# Substitutions in a minibinder against BolA

Target, the cell division protein BolA: MTQILKGPVATEIETRLQNALTPQQLAVTDDSEKHRGHAGHDGSGESHFTVDIVSDHFTGQSRVARQRMVNAALADLLRDKVHALAIKARAPGEA

Starting design, a 79-residue minibinder: SREERIKKIFKEYEDEIAKILKRKGYRLKRDPSAEEIEAMLEAASKGRVAAFTPDGKGVVLPEEEVLKLLKEIKKKLSQ

Predicted complex (target, then binder):
């Protein structure tokens, strides 16, 4: 069963990435319950995320530069609320 | 060169960093470029481990044991 409501952390991640990178495609997945062990039981809830993002801002940019852009957009959120973030960052037309 | 020195120092810690990240469920891309190492050290100054996996994805997390190791690398680089 798919939840129709996102948690506040996932919503904030989306908002920041939308504002900073104007992505053509953006998927933010809360992986907390899918992680083996106890990530979804640690009491914080939304702790592990995967971001799959396609943005023109990434065209011509190295993998490091793309990760820096995502990290900068999410700065304080990564410190305060997100335990782990996995990032797949592509320019339009990349596999 | 600076790139060779960065890679050499990082190599001293790479196995332990990889081991800690593996316990967290992440595989570390081995033998990173100097640019990738410098980015990892930059993120560490902000309290984050920003690593790459072998499949080319980025992973960002606040892993304290790895942060201590990255700070040691930074200290050695400034000597």
């Amino acid at each position: 069963m798919t939840q129709i409501l996102k948690g506040p952390v996932a919503t904030e991640i989306e908002t920041r990435l939308q504002n900073a990178l104007t992505p053509q495609q953006l998927a933010v997945t809360d992986d907390s319950e899918k992680h083996r062990g106890h990530a979804g039981h640690d009491g914080s809830g939304e702790s592990h995320f995967t971001v799959d993002i396609v943005s023109d801002h990434f065209t011509g940019q190295s993998r490091v530069a793309r990760q820096r852009m995502v990290n900068a957009a999410l700065a304080d959120l990564l410190r305060d609320k997100v335990h782990a973030l996995a990032i797949k960052a592509r320019a339009p037309g990349e596999a | 060169s600076r790139e060779e020195r960065i890679k050499k120092i990082f190599k001293e810690y790479e196995d332990e960093i990889a081991k800690i990240l593996k316990r967290k469920g992440y595989r570390l891309k081995r033998d990173p470029s100097a640019e990738e190492i410098e980015a990892m050290l930059e993120a560490a100054s902000k309290g984050r481990v920003a690593a790459f996996t072998p499949d080319g994805k980025g992973v960002v997390l606040p892993e304290e044991e790895v942060l201590k190791l990255l700070k040691e690398i930074k200290k050695k680089l400034s000597q």

The site on BolA combines a helical face, including Arg63, Val64, Gln67, Arg68 and Asn71, with a strand running from Ala84 to Lys88. The binder's second helix and first strand meet the helical face, while its second strand pairs with the target strand. All structures and binding effects here are computed, and experiments might show otherwise.

## Lysine 29 to isoleucine

Binder Lys29 sits in a loop near the similarly charged target Arg63. Isoleucine is predicted to weaken binding greatly, so the starting sequence remains the working design. The variant cannot be placed reliably on BolA; perhaps the loop tolerates a beta-branched side chain poorly.

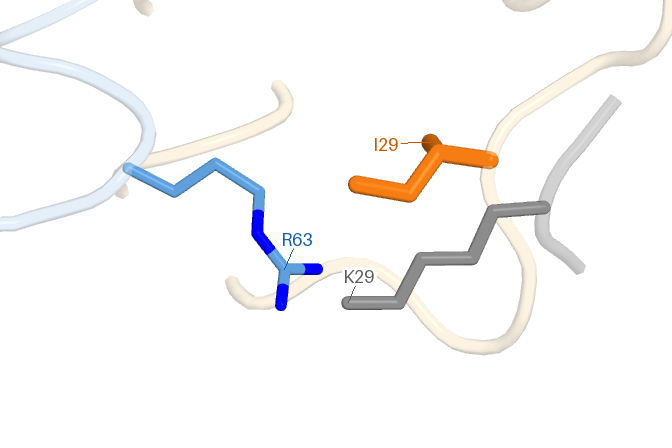
Lysine 29 (gray) to isoleucine (orange), overlaid on the earlier pose, with target Arg63 in blue. In every panel, a dashed line is a polar contact in that particular model; only those that persist from model to model count as bonds in the text.

## Lysine 57 to valine

On the binder's second strand, Lys57 rests against target Ile87 and Lys88. Predicted affinity is higher with valine, which is kept. Val57 touches target Ala86 and Lys88, and binder Val59 gains contact with Ala86. Valine's preference for strands probably helps, as may removing a positive charge beside Lys88.

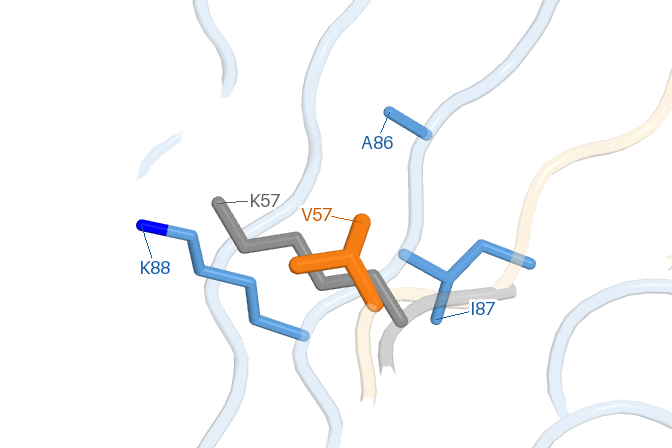
Lysine 57 to valine, with target Ala86, Ile87 and Lys88.

## Phenylalanine 52 to glutamine, glycine 56 to asparagine

Phe52, on the binder's first strand, lies against target Arg63, Val64 and Gln67, while binder Gly56 grazes target Arg63 and Ile87. The pair is predicted to weaken binding and is dropped. Gln52 hydrogen-bonds to Gln67 and Asn56 touches Arg63, which may not compensate for the lost ring.

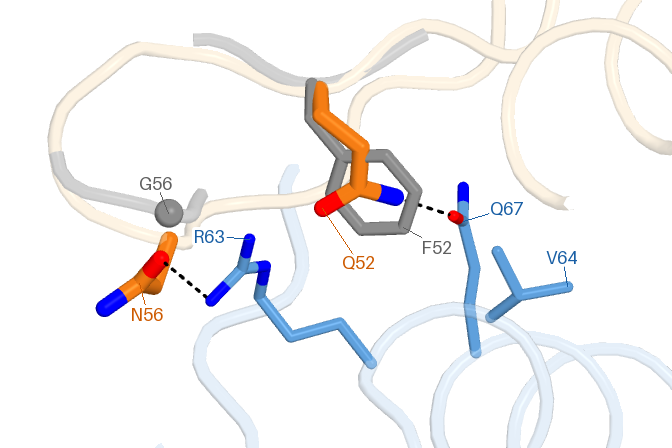
Phenylalanine 52 to glutamine and glycine 56 to asparagine, with target Arg63, Val64 and Gln67.

## Glutamate 42 to asparagine

Glu42, in the binder's second helix, forms a salt bridge with target Arg68. Asparagine lowers predicted affinity, so glutamate stays. Shorter and uncharged, Asn42 makes no lasting target contact, suggesting that the bridge matters.

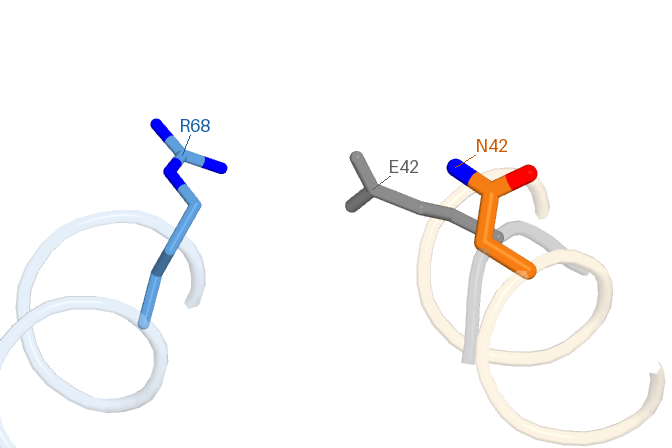
Glutamate 42 to asparagine, with target Arg68.

## Phenylalanine 52 to glutamine

This variant replaces only the binder ring covering target Arg63, Val64 and Gln67. Predicted affinity is lower, and Phe52 is retained. Gln52 again hydrogen-bonds to Gln67, while binder Ala39 loses contact with Val64. This patch appears to prefer broad nonpolar contact to a polar bond.

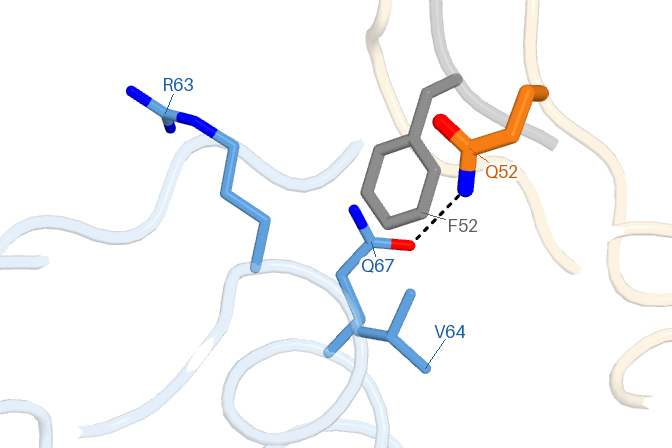
Phenylalanine 52 to glutamine, with target Arg63, Val64 and Gln67.

## Glycine 58 to proline, valine 59 to isoleucine

Binder Gly58 shares a backbone hydrogen bond with target Ile87, and neighboring Val59 touches target Ala86. Predicted affinity falls sharply, and neither substitution is kept. No dependable bound arrangement emerges. Proline lacks an amide hydrogen and could disrupt strand pairing, although its effect is not separated from isoleucine's.

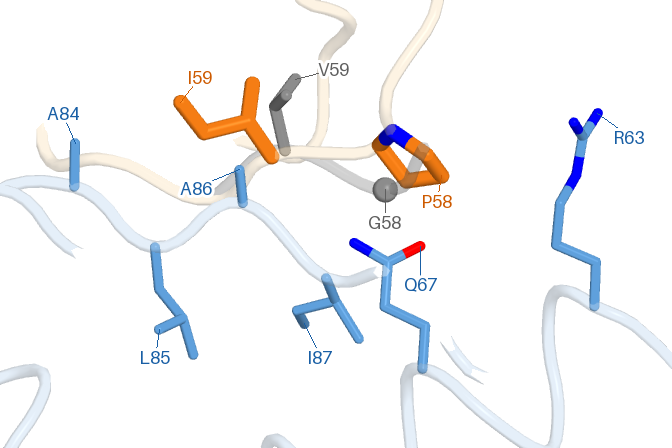
Glycine 58 to proline and valine 59 to isoleucine, with target Ala84 through Ile87.

## Valine 59 to tyrosine, leucine 61 to phenylalanine

Along the pairing strand, binder Val59 and Leu61 touch target Ala86 and Ala84, respectively. The aromatic replacements are predicted to weaken binding and are set aside. Tyr59 makes a backbone-mediated hydrogen bond with target Gln67, and Phe61 still meets Ala84. Either ring may be too bulky here.

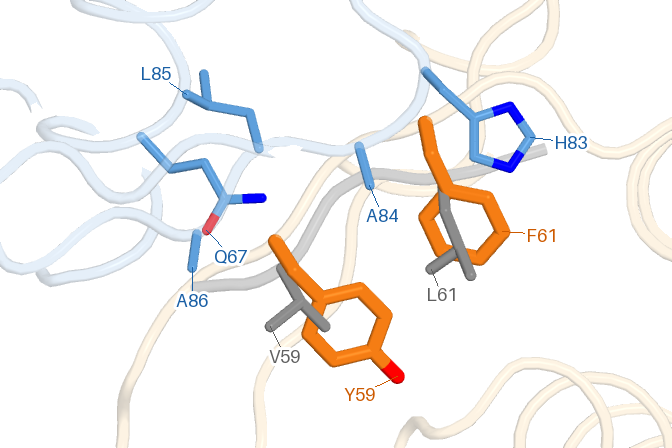
Valine 59 to tyrosine and leucine 61 to phenylalanine, with target Gln67, Ala84 and Ala86.

## Lysine 8 to arginine, proline 62 to lysine

Lys8, in the binder's first helix, has no persistent target contact; binder loop residue Pro62 leans on target His83. Together the substitutions are predicted to strengthen binding, and both enter the working design. Arg8 remains unengaged, while Lys62 forms a backbone hydrogen bond with His83, and binder Val59 loses contact with target Ala86. Replacing proline plausibly extends the strand pairing, though neither substitution is tested alone.

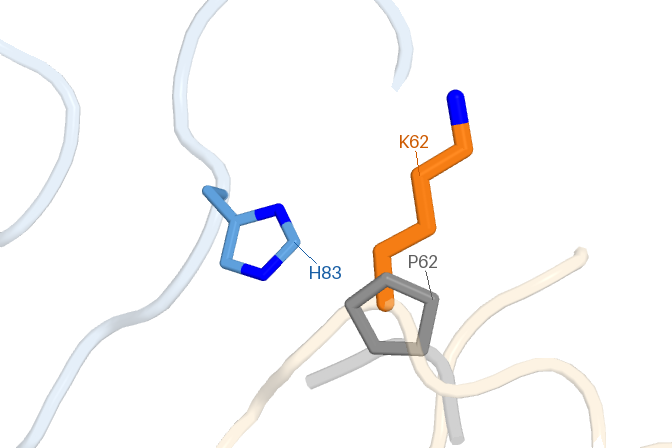
Proline 62 to lysine, with target His83.

## Alanine 51 to serine, lysine 62 to glutamate

Ala51, on the binder's first strand, brushes target Gln67, while binder Lys62 pairs with target His83. This variant has lower predicted affinity and is discarded. Ser51 gains a backbone-mediated hydrogen bond with Gln67, and Glu62 preserves the pairing, so the contacts do not explain the loss.

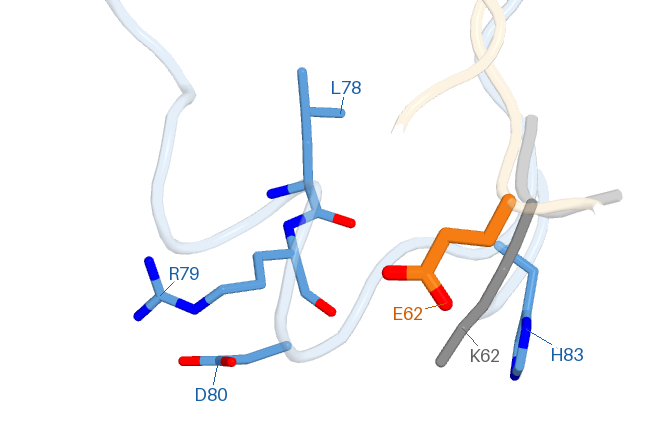
Lysine 62 to glutamate, with target Leu78, Arg79, Asp80 and His83.

## Alanine 39 to aspartate

Ala39, in the binder's second helix, touches target Val64. Aspartate leaves predicted affinity about the same and is not adopted. It keeps that contact and adds a salt bridge with target Arg68, a gain perhaps offset by the cost of partly burying a charge.

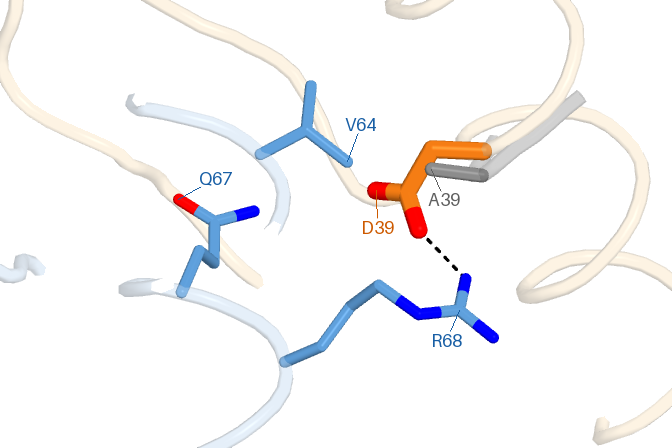
Alanine 39 to aspartate, with target Val64, Gln67 and Arg68.

## Lysine 29 to glutamate

In the working design, Lys29 has no stable target contact. Reversing its charge makes little difference to predicted binding, so lysine stays. Binder Glu29 and Glu36 both form salt bridges with target Arg63, but binder Val57 loses contact with target Lys88. These changes may cancel.

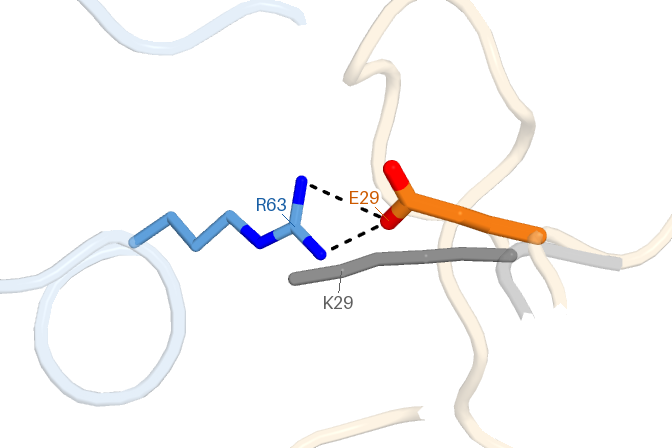
Lysine 29 to glutamate, with target Arg63.

## Alanine 39 to leucine

Binder Ala39 offers target Val64 just a methyl group. Leucine is predicted to strengthen binding and is carried forward. It reaches target Gln67 as well as Val64, probably filling the space between the helices better. Binder Glu36 also gains a salt bridge with target Arg63, and binder Glu42 settles against target Arg68, although binder Lys29 again approaches Arg63.

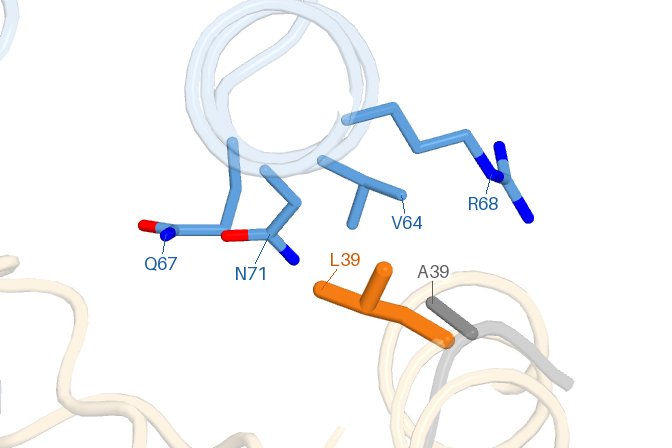
Alanine 39 to leucine, with target Val64, Gln67, Arg68 and Asn71.

## Phenylalanine 52 to tyrosine

Tyrosine adds a hydroxyl to the binder ring lying across target Arg63, Val64 and Gln67. Predicted affinity is much lower, so Phe52 remains. Tyr52 touches Arg63 and hydrogen-bonds to its backbone but leaves Val64 and Gln67, while binder Glu36 loses its contacts with Arg63 and Val64. Accommodating the hydroxyl seems to displace the ring.

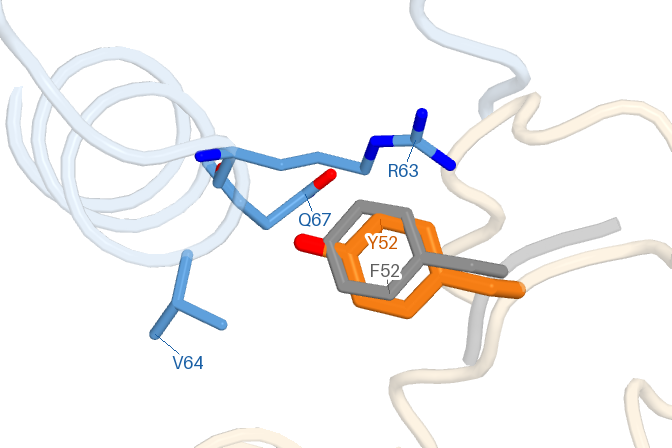
Phenylalanine 52 to tyrosine, with target Arg63, Val64 and Gln67.

## Lysine 29 to methionine

Binder Lys29 now lies near the positive charge of target Arg63. With methionine, predicted binding is essentially unchanged, and the working design stands. Met29 rests against Arg63. Since neither removing nor reversing the charge helps, the repulsion is probably minor.

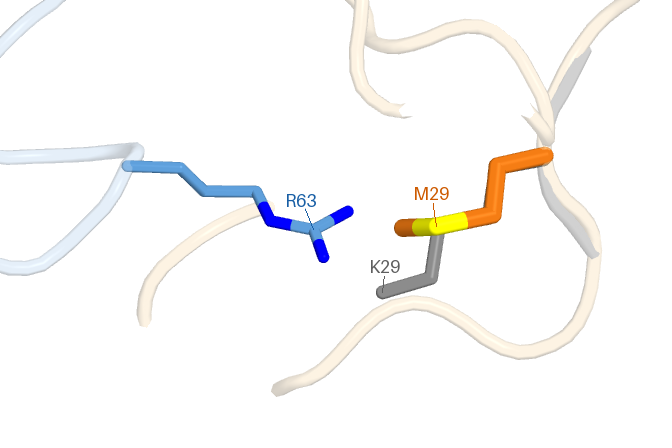
Lysine 29 to methionine, with target Arg63.

## Glutamate 42 to aspartate, phenylalanine 52 to leucine

Binder Glu42 lies along target Arg68 in a salt bridge, and binder Phe52 covers target Arg63, Val64 and Gln67. Shrinking both is predicted to weaken binding, so neither substitution is kept. Asp42 retains the bridge and binder Leu39 gains contact with Arg68, but Leu52 only skims Arg63 and Gln67. Lost ring contact is a plausible cause, though aspartate may contribute.

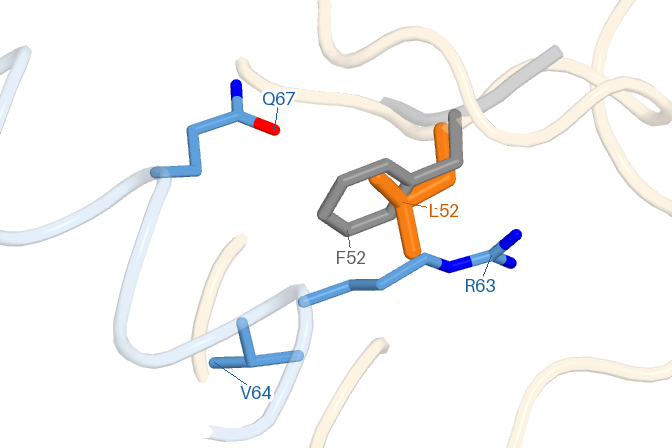
Phenylalanine 52 to leucine, with target Arg63, Val64 and Gln67.

## Glutamate 38 to valine, leucine 39 to phenylalanine

In the binder's second helix, Glu38 grazes target Arg68, and Leu39 meets target Val64 and Gln67. Predicted affinity holds roughly level, and the pair is not adopted. Phe39 extends to Arg68, but Val38 makes no lasting contact and binder Glu42 no longer lies along that arginine. The larger ring may simply trade one contact for another.

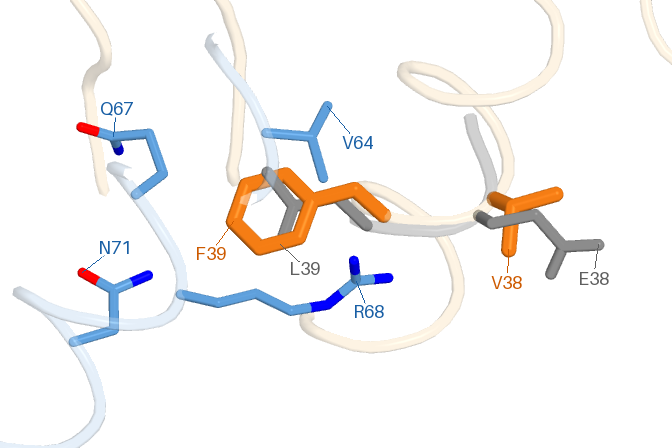
Glutamate 38 to valine and leucine 39 to phenylalanine, with target Val64, Gln67 and Arg68.

## Alanine 43 to glutamate

Ala43, further along the same binder helix, has no regular contact with BolA. Glutamate raises predicted affinity and is kept. Glu43 reaches target Asn71, although binder Glu42 eases off target Arg68, keeping its salt bridge, and binder Arg48 loses a hydrogen bond to the backbone of target Leu78. The longer side chain's reach may explain the gain.

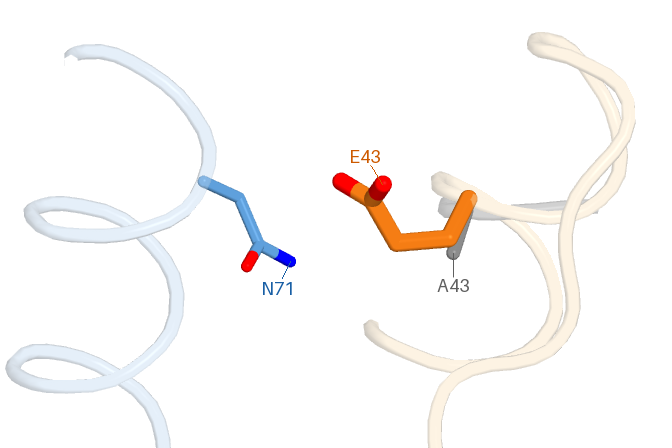
Alanine 43 to glutamate, with target Asn71.

## The final design and what BolA favors

The best design overall: SREERIKRIFKEYEDEIAKILKRKGYRLKRDPSAEEIELMLEEASKGRVAAFTPDGVGVVLKEEEVLKLLKEIKKKLSQ

It carries Arg8, Leu39, Glu43, Val57 and Lys62, and its predicted affinity is far higher than the starting design's.

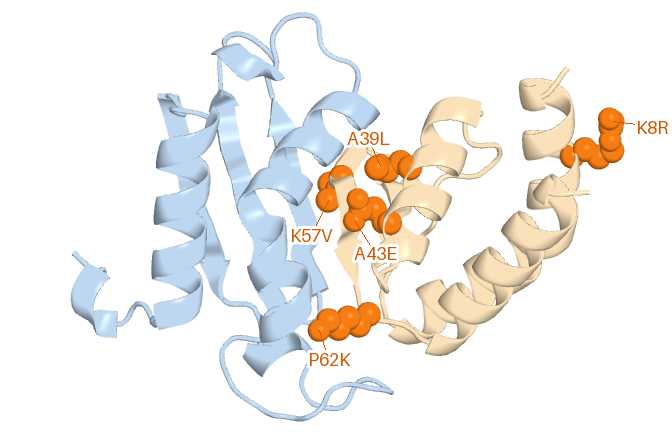
The final complex, with BolA pale blue, the binder pale orange and side chains that differ from the start as orange spheres.

Against the target helix, the predictions favor phenylalanine at binder position 52, covering target Arg63, Val64 and Gln67, and a sizable nonpolar residue such as leucine at 39. Around them, binder Glu36 and Glu42 pair with target Arg63 and Arg68, and binder Glu43 reaches target Asn71.

Along the target strand, they favor backbone pairing from binder Gly58, Val60 and Lys62 to target Ile87, Leu85 and His83, with valine at binder position 57.

In the binder, they argue against glutamine or tyrosine at 52, asparagine at 42 and isoleucine at 29. Proline or aromatic bulk in the pairing strand also looks unfavorable, though that evidence comes from combined substitutions. Extra salt bridges from positions 29 and 39 bring no clear predicted benefit.